A nanobody against an Austropuccinia psidii RNase H-like domain protein

The target is the reverse transcriptase RNase H-like domain-containing protein of Austropuccinia psidii MF-1.

Target sequence, possibly a single domain: MLDWKLPFKLYIDSCGEGLGAALHQTQIISDKAVEGPICFISRQIKPTQARYGASQREFLCLVWALEKLHYYLDGTVSDIITDCNAVNSLLNMKTPKRHMLRWQITMQEYRGNMTIFHKSGNIHKNADGL

Starting nanobody, numbered sequentially along the chain: QVQLQESGGGLVQAGGSLRLSCAASGGTSRINIMGWFRQAPGKEREFVAASSRATGSTYYADSVRGRFTISRDNAKNTVYLEMNSLKPEDTAVYYCAAVGRGGVFSPRDTSELFWGQGTQVTVSS

This is the structural model for those sequences.
Amino acid sequence: MLDWKLPFKLYIDSCGEGLGAALHQTQIISDKAVEGPICFISRQIKPTQARYGASQREFLCLVWALEKLHYYLDGTVSDIITDCNAVNSLLNMKTPKRHMLRWQITMQEYRGNMTIFHKSGNIHKNADGL
Amino acid sequence: QVQLQESGGGLVQAGGSLRLSCAASGGTSRINIMGWFRQAPGKEREFVAASSRATGSTYYADSVRGRFTISRDNAKNTVYLEMNSLKPEDTAVYYCAAVGRGGVFSPRDTSELFWGQGTQVTVSS
């Protein structure tokens, strides 16, 4: 069940073979927050992207997911959940290389409505989730 | 400009409970993730728990999972930390931290966080 006024939660994850994202929404049902899936997207890494390091792949995954899910995320509040420690530094890099600059520019459209949470391996979500 | 005010710290016996509060004021309605870090003497500041205003999600460090509960009152821009089954190793200064939309909440890179002044929690055996 989709409510365009409610915030989204975007889980991103990448590996050497591909990019993935899960879009969820939390709704209030009987005064209790209930998180449910909206959609899942994935794609294979392009050959030119295969040489990227893990941090660059995760940042690419976020940019790609925002572009693919623009219909849902444009103008809405969202939380972004990532395993990647370096996403913050890449997002705020002051002298980015050309492809990173394009990624940062894409991010500007959403940045005012999103908050990134870096979920490390020793942090647990209260409810069972991804 | 954002101001965070902690309260509720104190001295408690092991096995006991405390409730911390952190109220945000002077800031923007853009505050989204609020949470708690702690710093024991001679140790680095470490993440404890966080809550998202937007999604309602909560997150806990392994060392407190099952014993601590974070909650919030969005109308008051206040986050609470219910600490149960306290142990001497929970003794620390507890700091409230927050970030607004557009920012990053990272336990390992806290450069974007707003911080409170801290409240002392002491757990005696």

All structures and binding effects here are computed, not measured.

1. Does mutating the binder's alanine 54 to glycine make the association less stable? Yes, far less stable, by prediction. In CDR2, Ala54 rests against the target's Pro7, whereas the variant has no reliable pose. Losing that methyl contact and loosening the loop may both matter.

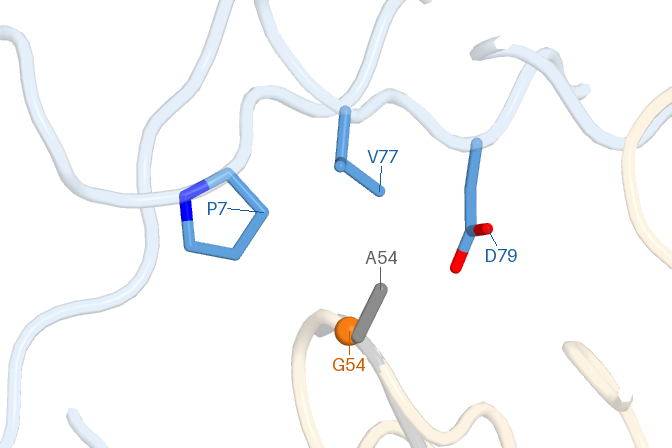
Alanine 54 to glycine, overlaid on the earlier pose near target Pro7, Val77 and Asp79, with the old side chain gray, the new orange and target residues blue. Dashes in these pictures mark polar contacts in a single prediction; the description keeps to bonds found in a majority of the models.

2. True or false: the glycine 100 to histidine variant and the working design bind about equally? True, as modelled. Either CDR3 residue only grazes the target's Thr115, so the ring adds little. Binder Gly102 loses its backbone-to-backbone hydrogen bond with target Arg111, at no evident cost. Gly100 stays.

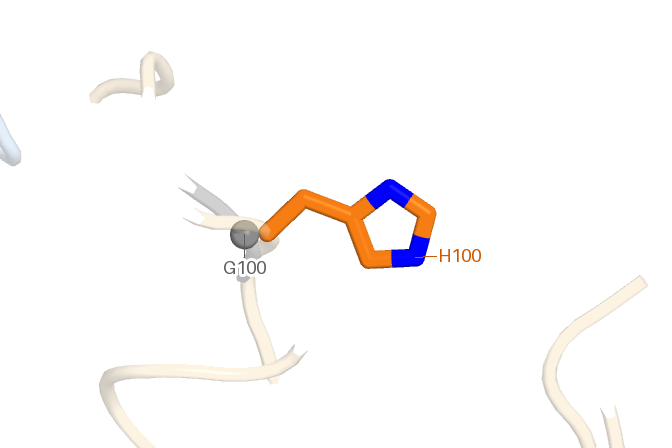
Glycine 100 to histidine, with no target residue close enough to draw.

3. Gain, loss or no change from glycine 102 to tryptophan? A large predicted loss. This CDR3 glycine hydrogen-bonds through its backbone to the target's Arg111 and Met114. With tryptophan, no convincing complex emerges, probably because so close an approach leaves no room for an indole.

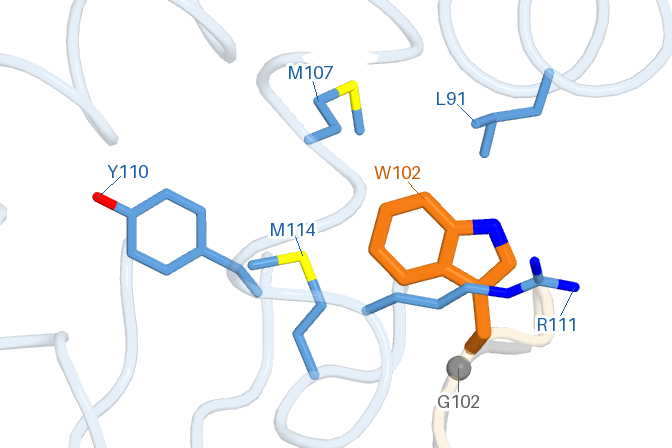
Glycine 102 to tryptophan near target Leu91, Met107, Tyr110, Arg111 and Met114.

4. Does the serine 52 to glycine variant gain or lose affinity? It is expected to lose affinity. Ser52 in CDR2 hydrogen-bonds to the target's Asp79. Glycine has no hydroxyl to offer, and the binder adopts another pose, with Gly52 just brushing target Ser42. That bond plausibly helps set the orientation.

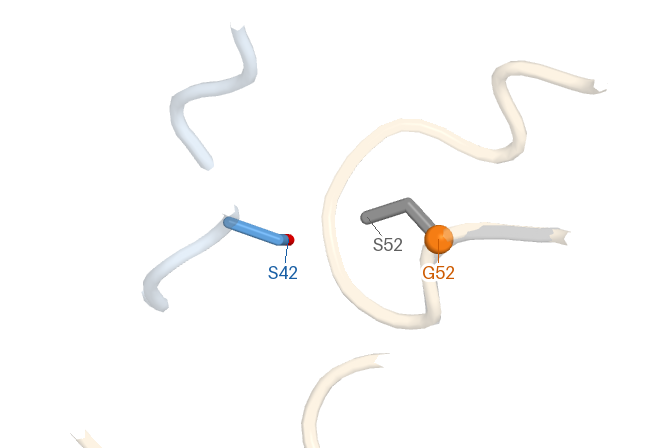
Serine 52 to glycine beside target Ser42, with the old binder overlaid on the new pose.

5. Would alanine 50 to histidine strengthen the binder's grip? No, the modelled grip weakens sharply. Ala50 in CDR2 makes only glancing contact with the target's Phe117, and the histidine variant finds no dependable pose. A light contact need not mean spare room: the ring may crowd the interface or the binder itself.

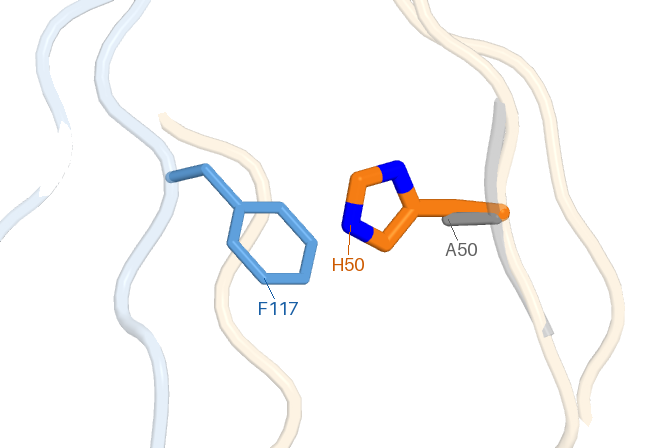
Alanine 50 to histidine, overlaid on the earlier pose beside target Phe117.

6. Is the complex less stable after serine 57 to alanine? Yes, much less so in the prediction. The CDR2 serine hydrogen-bonds to the target's Lys9, and with alanine the binder cannot be placed with confidence. Since only the hydroxyl is removed, this small polar group appears important.

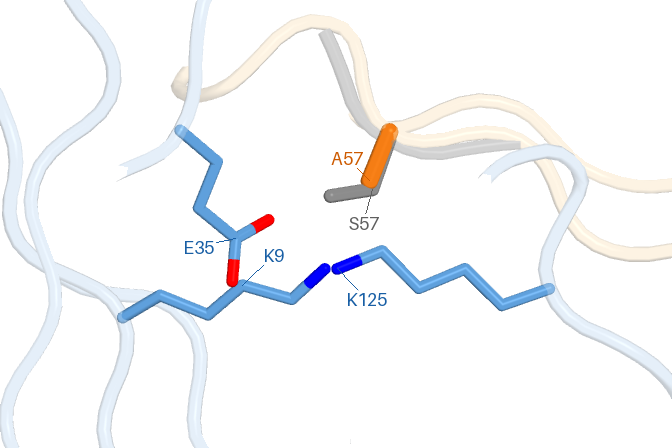
Serine 57 to alanine, overlaid on the earlier pose near target Lys9, Glu35 and Lys125.

7. Is it true that arginine 101 to serine leaves binding about equal? It is, by computation. Arg101 in CDR3 lies against the target's Val77, while Ser101 skims target Ser42, Arg43 and Gln44 in a different pose. That shift makes the tie weak evidence that arginine is dispensable, and Arg101 stays.

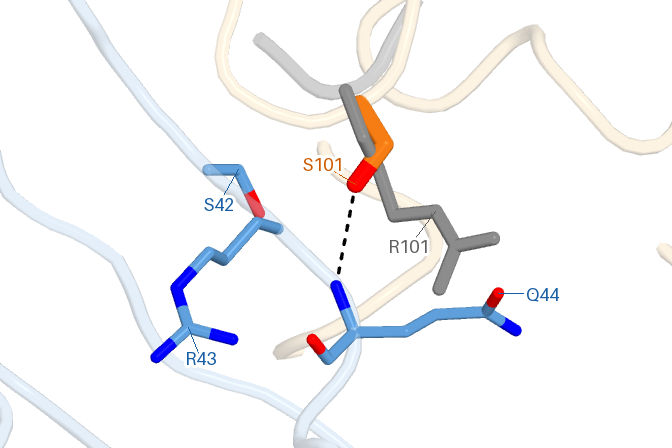
Arginine 101 to serine near target Ser42, Arg43 and Gln44, with the old binder overlaid on the new pose.

8. What comes of asparagine 32 to phenylalanine: gain, loss or no change? A heavy loss is predicted. From CDR1, Asn32 hydrogen-bonds to the target's Asp79 and Thr115 and nestles against the latter. The variant yields no trustworthy pose, likely because a bulky nonpolar ring cannot replace the amide's bonds.

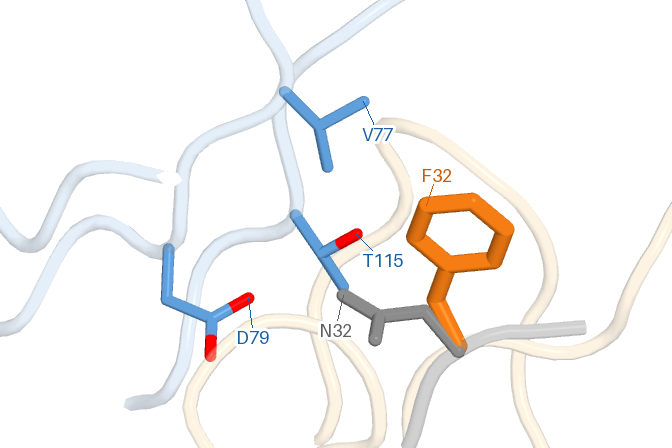
Asparagine 32 to phenylalanine, overlaid on the earlier pose near target Val77, Asp79 and Thr115.

9. Does affinity rise or fall with glycine 103 to lysine? Predicted affinity rises. This CDR3 position keeps its backbone hydrogen bonding with the target's Ile116, and the lysine brings a positive charge near target Arg111, which would ordinarily repel it. The contacts do not explain the gain, though replacing glycine might steady the loop. Lys103 enters the working design.

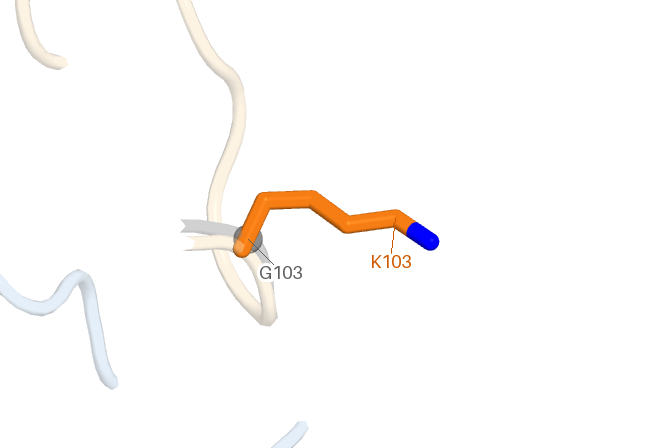
Glycine 103 to lysine, with no target residue close enough to draw.

10. Would serine 106 to histidine tighten the grip? No, it is computed to weaken it. Ser106 in CDR3 touches and hydrogen-bonds to the target's His118. Histidine keeps the touch but trades that bond for one to the target's Asn85 backbone. It also leans on target Asn88, where binder Asp109 gains contacts. These additions apparently do not make up for serine's fit with His118.

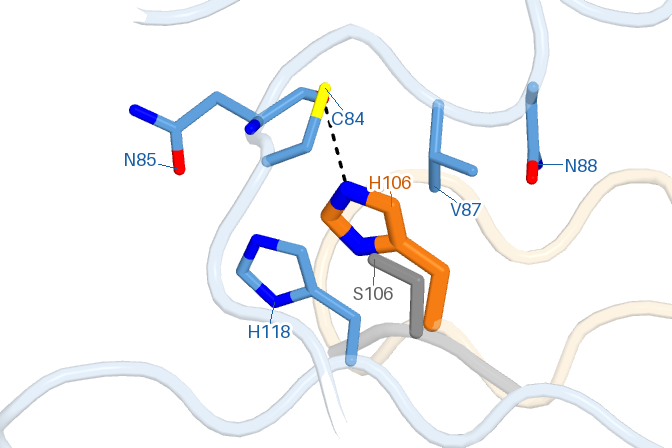
Serine 106 to histidine near target Asn85, Asn88 and His118.

11. Does arginine 108 to valine destabilize the association? No, the modelled association becomes more stable. Arg108 in CDR3 lies along the target's His118, whereas valine meets target Asn85. A compact, uncharged side chain may settle here more easily than a long, flexible one. Val108 joins Lys103 in the working design.

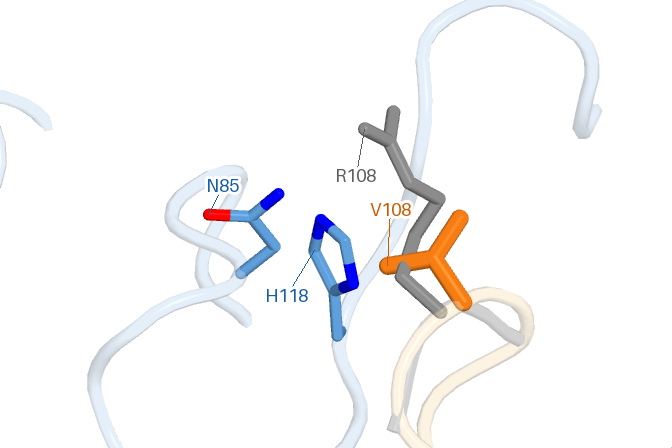
Arginine 108 to valine near target Asn85 and His118.

12. True or false: the glutamate 112 to glycine variant binds about as well as the working design? True, in the prediction. The CDR3 glutamate contacts the target's Asn88 and hydrogen-bonds to its Asn92, while glycine scarcely reaches Asn88. New hydrogen bonds may compensate, from binder Asp109 to that same Asn88 and from binder Arg30 to the backbone of the target's own Gly112. Glu112 stays.

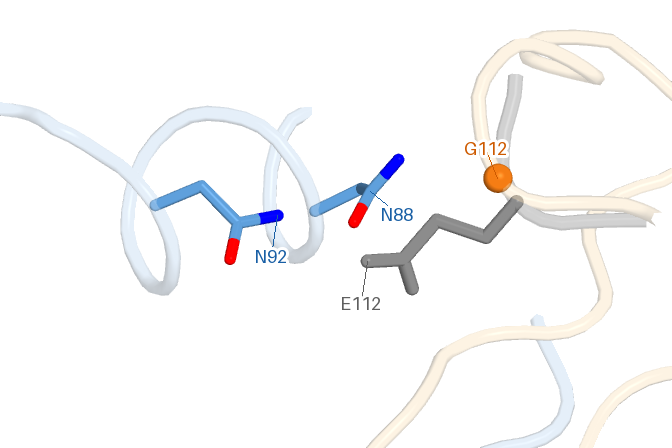
Glutamate 112 to glycine near target Asn88 and Asn92.

13. Gain, loss or no change from arginine 30 to histidine? Essentially no predicted change. Neither residue keeps a lasting target contact from CDR1 in this comparison, which may explain the tolerance. Binder Tyr60 gains contact with target Asn126, and binder Arg101 bonds to the target's Gly112 backbone, without clear benefit. Arg30 stays.

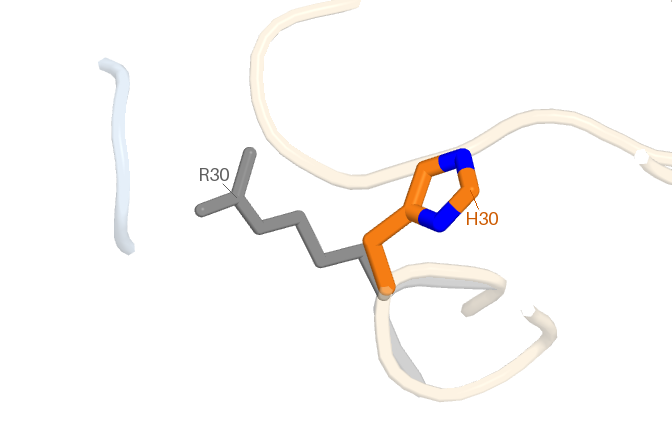
Arginine 30 to histidine, with no target residue close enough to draw.

14. Does the phenylalanine 105 to tyrosine variant gain or lose affinity? It loses a great deal, as modelled. Phe105 in CDR3 pairs its backbone with the target's Ile116 and His118 and sets its ring against target Phe117. Tyrosine leaves the pose uncertain, suggesting that the added hydroxyl lacks either room or a polar partner.

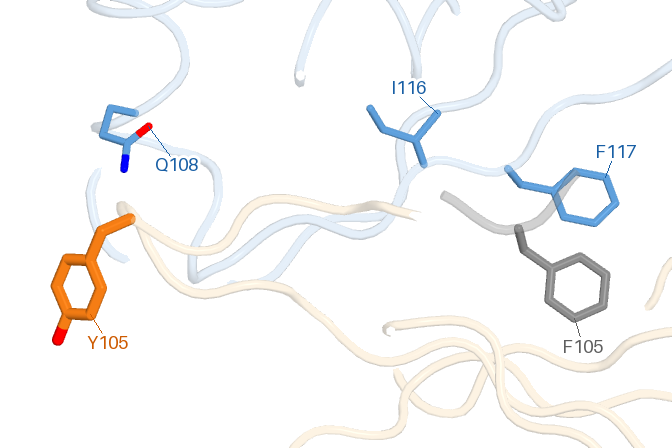
Phenylalanine 105 to tyrosine, overlaid on the earlier pose near target Gln108, Ile116 and Phe117.

15. Would glycine 56 to valine give a firmer hold? Yes, the predicted hold strengthens. Gly56 in CDR2 has no consistent target contact, but valine fits against the target's Thr26 and Ala33, probably covering unused nonpolar surface. Binder Thr55 also gains contact with target Lys9, and binder Tyr60 with target Asn126. Val56 is carried forward.

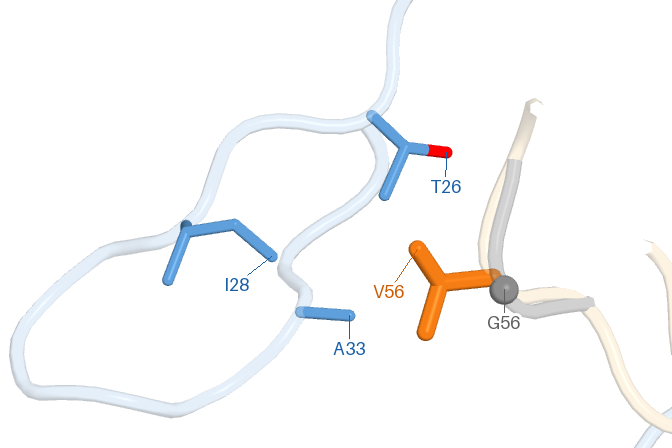
Glycine 56 to valine near target Thr26, Ile28 and Ala33.

16. Does tyrosine 59 to leucine make the complex less stable? Yes, markedly, by computation. Tyr59 in CDR2 hydrogen-bonds to the target's Lys9 and lies against its Phe117, Lys119, Ile123 and Lys125. Leucine loses Lys9 and Lys119 while keeping the rest, so hydrophobic contact alone seems insufficient without tyrosine's reach and hydroxyl.

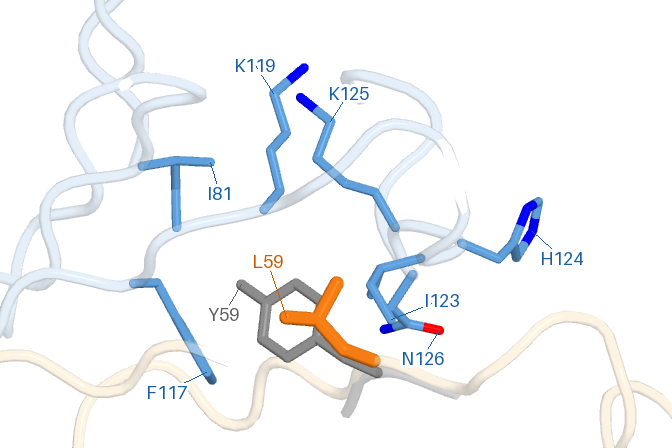
Tyrosine 59 to leucine near target Phe117, Lys119, Ile123 and Lys125.

17. Is it true that the threonine 55 to histidine variant and the working design bind about equally? No, the variant is predicted to bind far worse. Thr55 in CDR2 sits against the target's Lys9 and Asp79, hydrogen-bonding to Asp79 and, through its backbone, to target Thr26. Histidine gives no credible pose, perhaps being too large for this snug polar site.

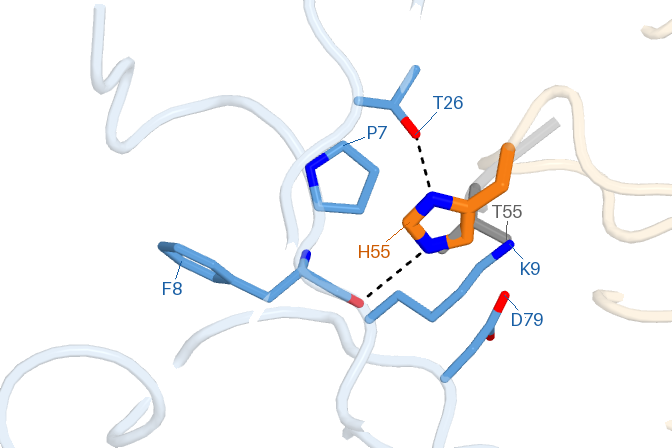
Threonine 55 to histidine, overlaid on the earlier pose near target Lys9, Thr26 and Asp79.

The best design overall comes from round 15 and combines glycine 56 to valine, glycine 103 to lysine and arginine 108 to valine. It is predicted to bind far better than the starting nanobody, through a confidently modelled interface.

Final sequence: QVQLQESGGGLVQAGGSLRLSCAASGGTSRINIMGWFRQAPGKEREFVAASSRATVSTYYADSVRGRFTISRDNAKNTVYLEMNSLKPEDTAVYYCAAVGRGKVFSPVDTSELFWGQGTQVTVSS

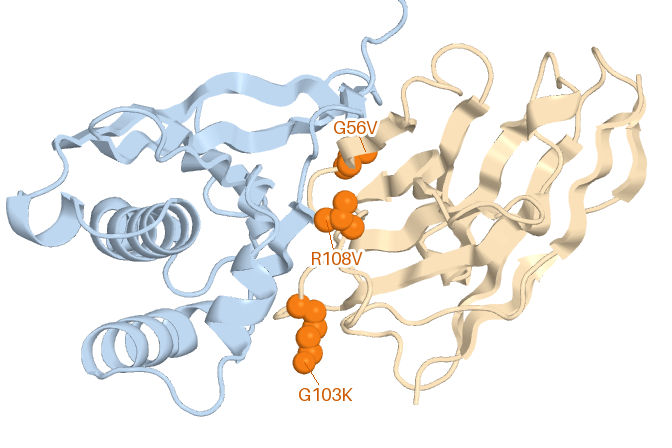
The whole final complex, with the target pale blue, the binder pale orange and side chains that differ from the start as orange spheres.

So what does this target want? The predictions favor small polar binder residues around its Lys9 and Asp79: Asn32, Ser52, Thr55 and Ser57. They also favor Tyr59, which links the target's Lys9 to its surface around Phe117 and Ile123. In CDR3, binder Gly102, Lys103 and Phe105 make backbone bonds along the target strand from Met114 to His118. The preferred side chains here are none at 102, a plain aromatic ring at 105 and a small hydroxyl-bearing one at 106. Binder residues 58, 60 and 62 add backbone bonds to the target's Asn122 to Asn126 loop and strand, though they go untested.

Modelled gains come from valine at binder positions 56 and 108 and, less explicably, lysine at 103. Positions 30, 100 and 112 tolerate the mutations tried. The predictions argue against bulky rings at binder positions 32, 50, 55, 102 and 106, against adding a hydroxyl at 105, and against removing the methyl at 54 or the hydroxyl-bearing side chains at 52, 57 and 59.